The target, a Ku C-terminal domain-containing protein: MEVLRDRVDQEPVYASELVGVLVAVGREDEAWQEALRHRRWLGGPQWQTLLERRAVMHPEEVIQPYRDLVEQAILNSADKRRYRRAVALLAALRAAYQAAEEAAAFGRYLAEMRRGRAITYGWSPNTPTSLGFGVGRGAGMQTATALIIDGL

The starting design, a 71-residue minibinder: SDLFKELIALFPWMIDNMEKDNDDDDDEDEELEELLEAFMDAFGGDDGDGSEELYRVASKYVEEKKAKKAQ

This is the structural model for those sequences.
């Protein structure tokens, strides 16, 4: 274990293997922390499996990750099936809200998501630095926002 | 319920955004039907009347979109 952890510190490409071994030996909290630390080195299927595992005892901790996955799915403008993928993720997000005893918040999230339109055109407007982009209509140029997100 | 109203609003929103992103729609009818199926699998529940009304509203919207495209 320590040899693999040392290797990940130098070469993050091994993060997926470290997380997998930690899960296999039952070190779930450590696996979760390493997954958060090295999130961008984990493939989508592994990350979603980790979210499912974490949701059992810590549903509140997977709410933001599922919201991020919904946004990422919708922003992938090259994916003709992105809304089908988003629907599956929204179902998991709803279950997490329910398990965290915040079921009403899911409806508010759906309303917020539709109003923001940042999810549809990626979010230059929700990126922290742009004037008015935070509300999806700041500059009145929704198309410009969509062009920035389509580059992802 | 308030959630039901949000689900009724969500499905048309997704369809409208799909149309904005791509005008090449050779298989859009298939994507609409697959989205409807996924939506009902995720949110259709076994509650009877709620599930039936959700399906009726969502499927009507799909049929209206198909009819407009055919014009």
């Amino acid at each position: 274990m320590e040899v693999l952890r040392d290797r990940v510190d130098q070469e993050p490409v091994y993060a997926s293997e470290l997380v997998g071994v930690l899960v296999a030996v039952g070190r779930e909290d450590e696996a979760w922390q390493e997954a958060l630390r090295h999130r961008r080195w984990l493939g989508g299927p592994q990350w979603q499996t980790l979210l499912e595992r974490r949701a059992v005892m810590h549903p509140e901790e997977v709410i933001q990750p599922y919201r991020d996955l919904v946004e990422q799915a919708i922003l992938n403008s090259a994916d003709k099936r992105r809304y089908r993928r988003a629907v599956a993720l929204l179902a998991a997000l709803r279950a997490a809200y329910q398990a965290a005893e915040e079921a009403a918040a899911f409806g508010r999230y759906l309303a917020e998501m539709r109003r923001g339109r940042a999810i549809t055109y990626g979010w230059s407007p929700n990126t922290p630095t742009s004037l008015g982009f935070g509300v999806g209509r700041g500059a009145g140029m929704q198309t410009a926002t969509a062009l920035i997100i389509d580059g992802l | 319920s308030d959630l039901f109203k949000e689900l009724i609003a969500l499905f048309p929103w997704m369809i409208d955004n799909m149309e904005k992103d791509n005008d090449d729609d050779d298989d859009e009818d298939e994507e609409l039907e697959e989205l409807l199926e996924a939506f009902m699998d995720a949110f259709g529940g076994d509650d009877g009347d709620g599930s039936e009304e959700l399906y009726r509203v969502a499927s009507k919207y799909v049929e209206e979109k198909k009819a407009k495209k055919a014009q």

The site was mostly helical, with a hydrophobic surface (including I74, Y83, V87, L90, F106, L110 and M113) amid the positive charges of R82, R84, R94 and R114. The binder met it with helices 1 and 2.

None of these binders was made or tested, so all structures and binding effects are predictions. Each trial edited the best design so far, called the reference, and was judged against it.

## Trial 1: E6S, L7F

E6S with L7F gave a large predicted loss. In helix 1, E6 had lain against the target's G107, L110 and A111 and formed a salt bridge with R114. The short, neutral serine only grazed G107 and L110. F7 pressed closer to target L110 than leucine had, but the binder shifted, and either edit could be responsible.

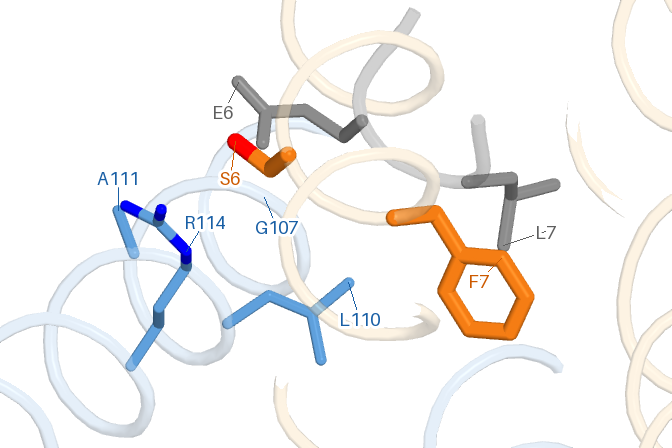
E6S and L7F near G107, L110, A111 and R114, with old side chains gray, new ones orange and target residues blue. The close-ups each come from a single predicted structure, whose polar contacts are dashed; the text follows the consensus of the predictions, so the two can differ.

## Trial 2: L10V, S51G

L10V and S51G were predicted to be beneficial, and both entered the reference. L10 had rested on target L110, whereas the smaller valine just brushed M113 and R114. Position 51, in helix 3, had no lasting target contact either way. The contacts did not explain the gain.

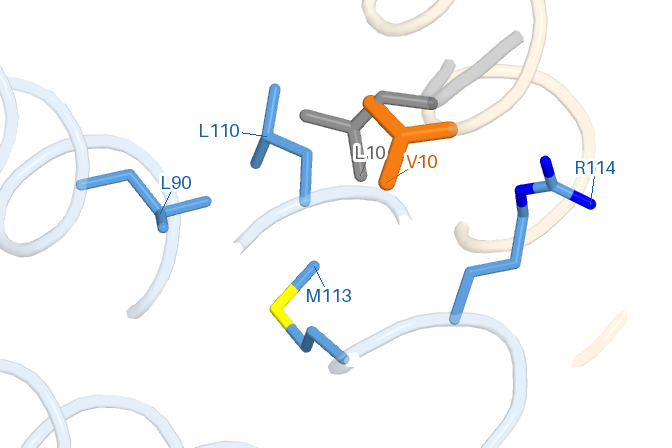
L10V among target L90, L110, M113 and R114.

## Trial 3: W13D, M18E, K20R

Together, W13D, M18E and K20R were expected to hurt badly, and the binder could not be placed reliably. W13 had nestled against the target's I74, M113, R114 and R117, and M18 against Y83, while K20 had no regular partner. Putting charges at the packed positions probably cost the most.

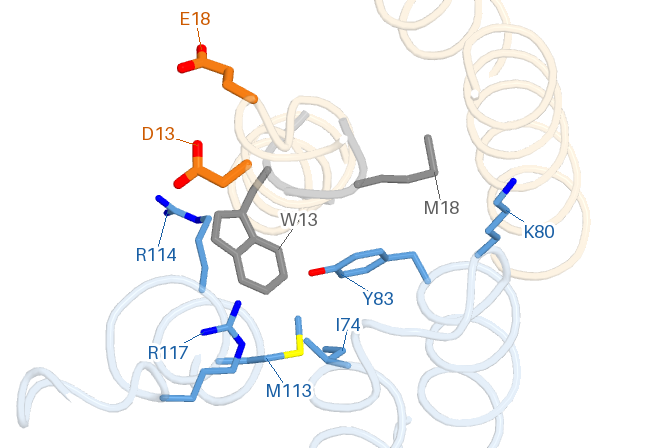
W13D and M18E overlaid on the reference pose, near target I74, Y83, M113 and R114.

## Trial 4: E31Y, E34R, A42E

The helix 2 edits E31Y, E34R and A42E were predicted to be very damaging. E31 and E34 had both formed salt bridges with target R84. Their replacements leaned on Y83, which lost its packing with binder M14 and N17, while E42 set a charge against the target's nonpolar V87 and A91. Poorer charge matching was a plausible cause.

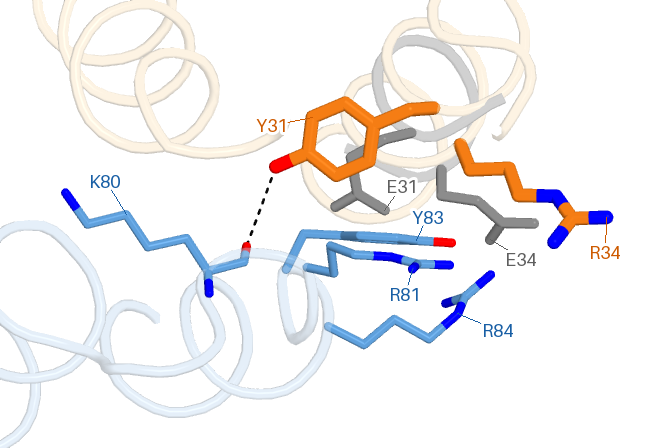
E31Y and E34R beside target K80, R81, Y83 and R84.

## Trial 5: W13D, A38D

A steep predicted loss followed W13D and A38D. Both aspartates found salt bridges, D13 with target R114 and D38 with R84, which alanine had hardly reached. These pairings apparently could not replace the broad packing of the tryptophan ring.

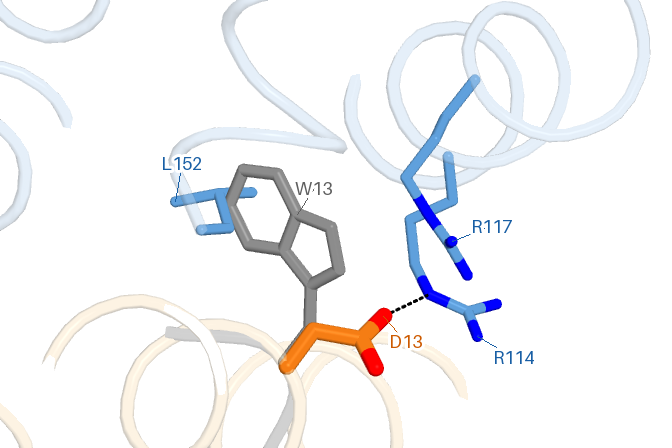
W13D near target R114, R117 and L152, with the old binder overlaid on the new pose.

## Trial 6: L7Y, W13D

Pairing L7Y with W13D was predicted to be strongly deleterious. Y7 kept leucine's contact with target L110, added F106 and hydrogen-bonded to R94. D13 again paired with R114, and the binder moved. The missing tryptophan remained a likely cause.

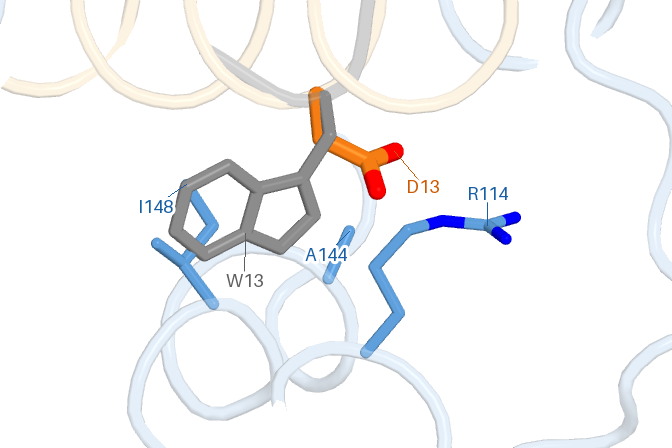
W13D near target R114, A144 and I148, with the old binder overlaid on the new pose.

## Trial 7: E6L, N17L

E6L and N17L were expected to hurt considerably. L6 retained only target G107, giving up L110, A111 and the R114 salt bridge, while L17 stayed on Y83 and reached R117. The pose also changed. Position 6 looked the more costly, though it was not edited alone.

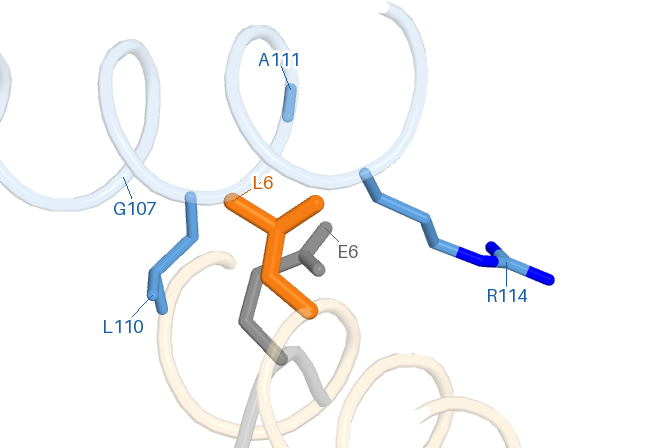
E6L beside target G107, L110, A111 and R114.

## Trial 8: A9S, V10A, F39H

A9S, V10A and F39H brought a large predicted loss and no trustworthy pose. A9 had sat against target R114, while V10 lightly touched M113 and R114, and F39 grazed V87. Each edit reduced hydrophobic character, which may have unsettled the binder's own core as well as its interface.

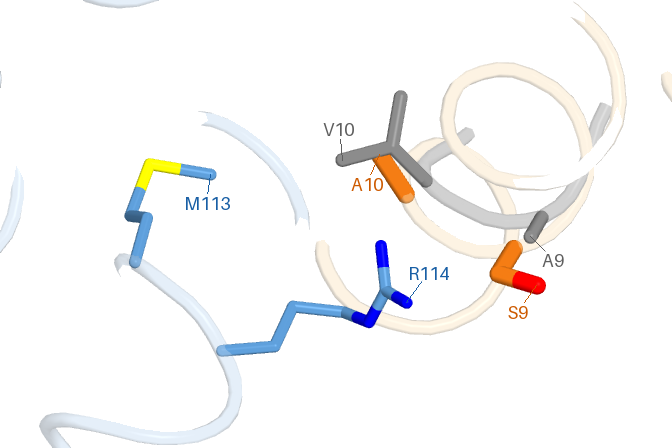
A9S and V10A near target M113 and R114.

## Trial 9: E6D, E31M, A42D

The combination of E6D, E31M and A42D was predicted to be highly damaging. D6 kept its charge but, being a carbon shorter, no longer paired with target R114. M31 exchanged R81 and the R84 salt bridge for contact with K80, and D42 put an acid against V87 and A91. Reach may matter as much as charge at position 6.

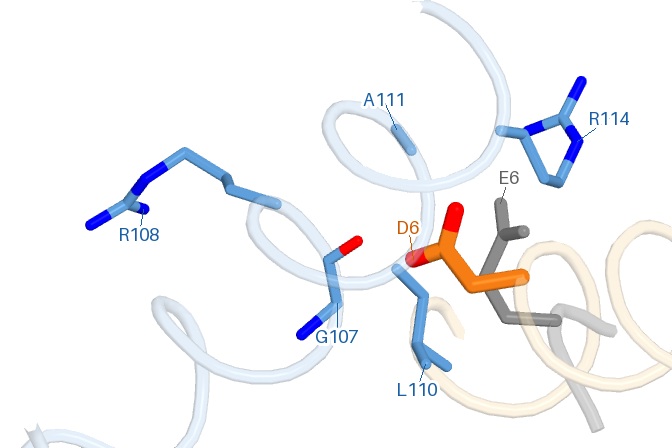
E6D among target G107, L110, A111 and R114.

## Trial 10: M14V, E34W

For M14V with E34W, the predicted loss was large. Valine held target Y83 but lost methionine's contact with V87. W34 still lay along target R84 but could not form a salt bridge. New hydrogen bonds from binder N17 and D21 to Y83 apparently did not compensate.

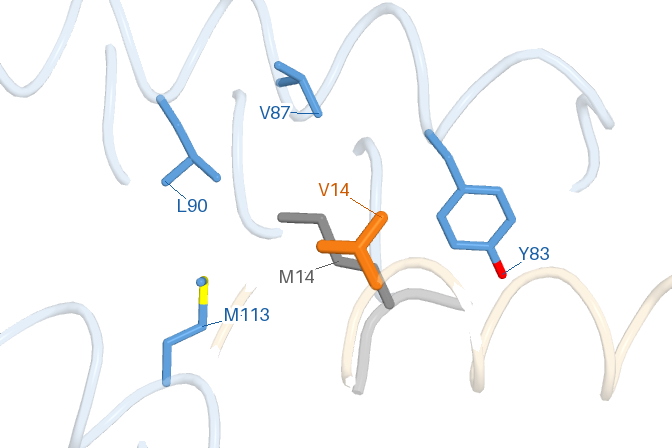
M14V near target Y83, V87, L90 and M113.

## Trial 11: L3F, E31T

L3F and E31T were expected to hurt, though less severely than the earlier setbacks. F3 met the same target residues as leucine, R94 and F106, while binder F43 lost F106, perhaps through crowding. T31 gave up glutamate's contacts with target R81 and R84.

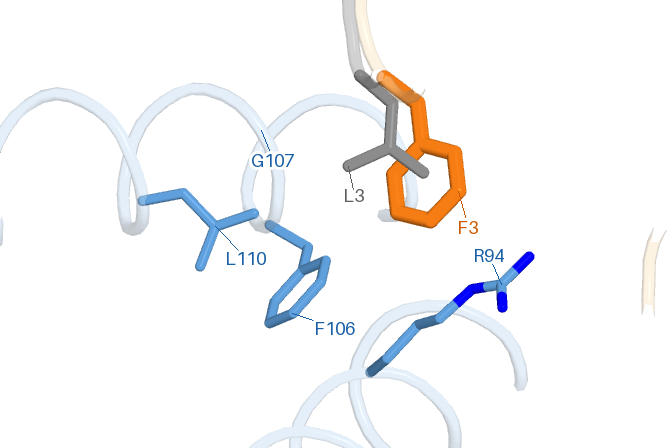
L3F beside target R94, F106, G107 and L110.

## Trial 12: E6Q, L35A, F43R

E6Q, L35A and F43R were predicted to be severely deleterious, leaving the pose uncertain. They removed the charge facing target R114, trimmed the leucine lying on Y83 and R84, and put a positive charge where phenylalanine had met L90, R94 and F106. Any of these could have contributed.

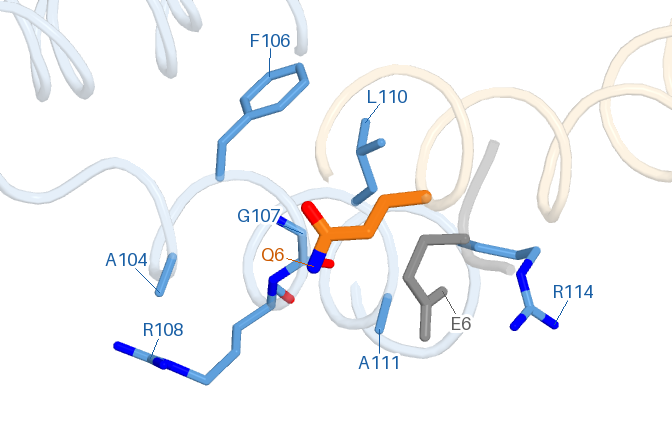
E6Q overlaid on the reference pose, near target G107, L110, A111 and R114.

## Trial 13: W13V, F39S

W13V with F39S produced a heavy predicted loss, and no dependable pose emerged. Valine is hydrophobic but was probably too small to span the target's I74, M113 and R114 as tryptophan had. Removing the F39 ring near target V87 may also have mattered.

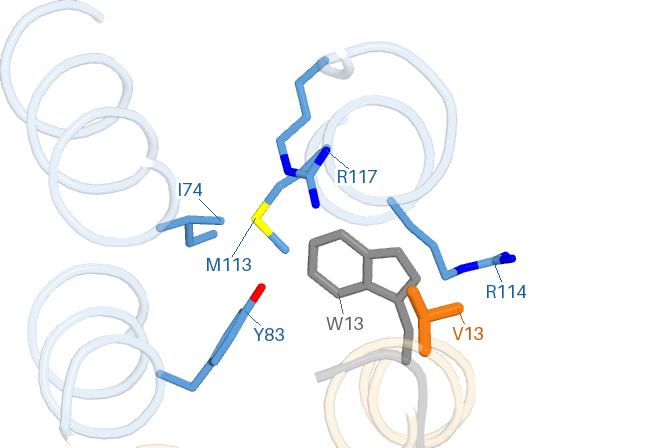
W13V overlaid on the reference pose, near target I74, M113, R114 and R117.

## Trial 14: W13F, M14K

W13F and M14K were expected to hurt greatly, with the binder's placement unresolved. Phenylalanine offered a smaller ring, and lysine brought a charge where methionine had covered target Y83 and V87. Whether F13 alone would be tolerated remained open.

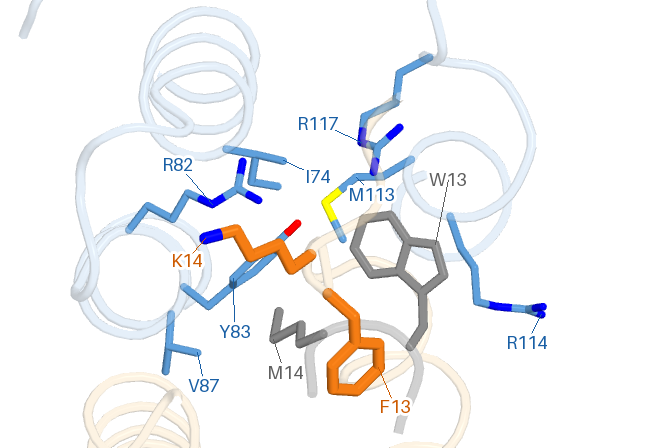
W13F and M14K overlaid on the reference pose, near target I74, Y83, V87, M113 and R114.

## Trial 15: P12Q, N17L, A38D

P12Q, N17L and A38D were predicted to be advantageous, and all were carried forward. D38 turned alanine's faint contact with target R84 into a salt bridge, and L17 gave Y83 a more hydrophobic neighbor. Position 12 made no sustained target contact, but removing proline may have steadied helix 1. No single edit could be credited.

Binder E31 lost its salt bridge with R84, and W13 its hydrogen bond to the R114 backbone, so neither bond seemed essential. The result also suggested that N17L and A38D were not the main trouble in their earlier trials.

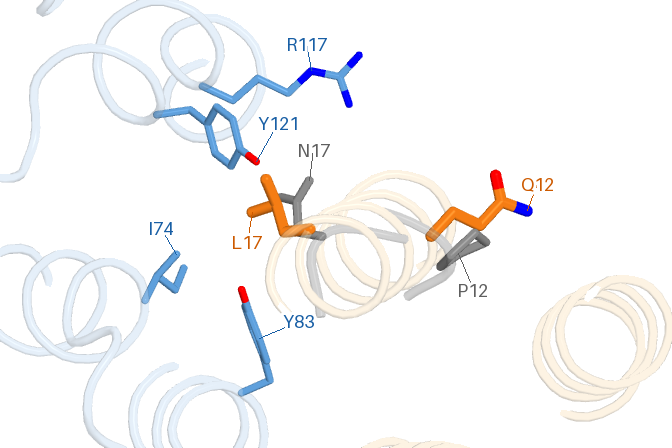
N17L and P12Q with target I74, Y83, R117 and Y121.

## Trial 16: A9Y, K20R, F43E

A9Y, K20R and F43E led to a large predicted loss, without a credible pose. F43 had covered the target's L90, A91, R94 and F106, a mostly nonpolar patch likely to suit glutamate poorly. Tyrosine may also have been too bulky where A9 met target R114. K20 had no consistent contact to lose.

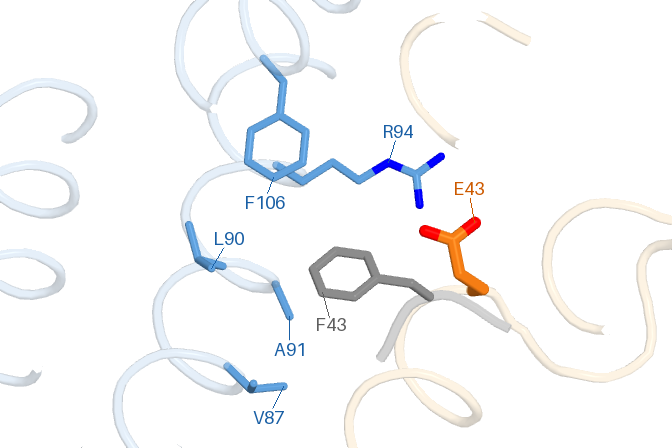
F43E overlaid on the reference pose, near target L90, A91, R94 and F106.

## Trial 17: K20E, D46S

K20E and D46S were predicted to be neutral, and the reference stayed unchanged. Position 20 still had no stable target partner. In a binder loop, S46 replaced aspartate's packing and salt bridge with a hydrogen bond to the same target residue, R94, apparently an adequate substitute.

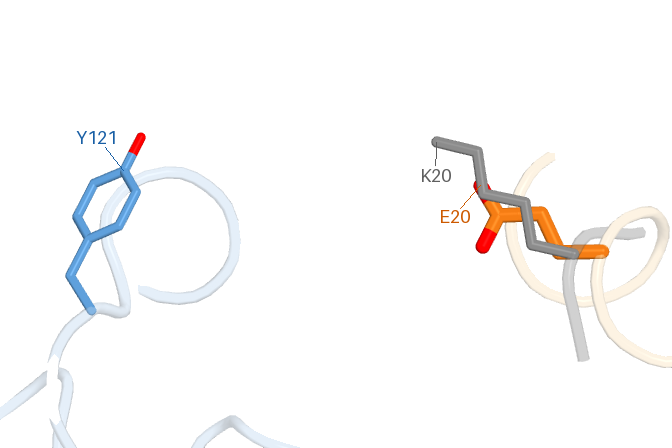
K20E with target Y121.

## The final design

The best design came from trial 15 and carried L10V, P12Q, N17L, A38D and S51G. It showed a predicted gain over the start and a confidently modelled interface.

Its sequence: SDLFKELIAVFQWMIDLMEKDNDDDDDEDEELEELLEDFMDAFGGDDGDGGEELYRVASKYVEEKKAKKAQ

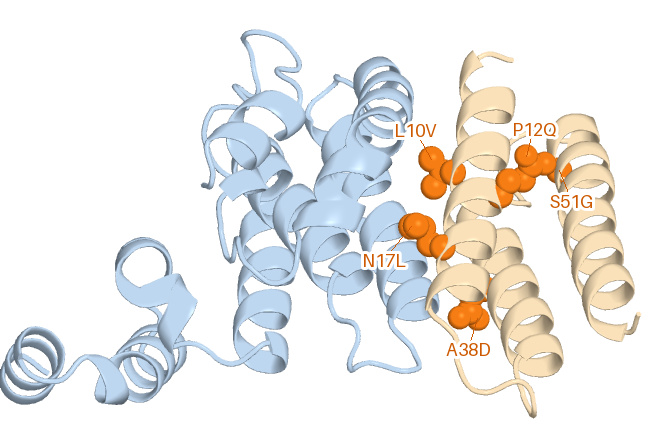
The final complex, with the target pale blue, the binder pale orange and side chains changed from the start as orange spheres.

## What this target wants

The predictions favored hydrophobic packing supported by well-placed acids. On binder helix 1, that meant tryptophan at 13 against the target's I74, M113 and R114, and nonpolar side chains at 14, 17 and 18 around Y83, with M14 long enough to reach V87. On helix 2, it meant leucine at 35 against Y83 and R84, and phenylalanine at 43 over L90 and F106.

The favored acids faced target arginines: E6 reached R114, D21 paired with R82, and E34 and D38 shared R84. At 46, a neutral hydrogen-bonding side chain appeared sufficient.

The predictions disfavored variants that replaced W13 or E6, removed the acid at 34 or the ring at 39, or put charges at 14, 18, 42 or 43. Because every trial combined edits, these preferences are inferences, but they point toward adding salt bridges only where the hydrophobic packing stays intact.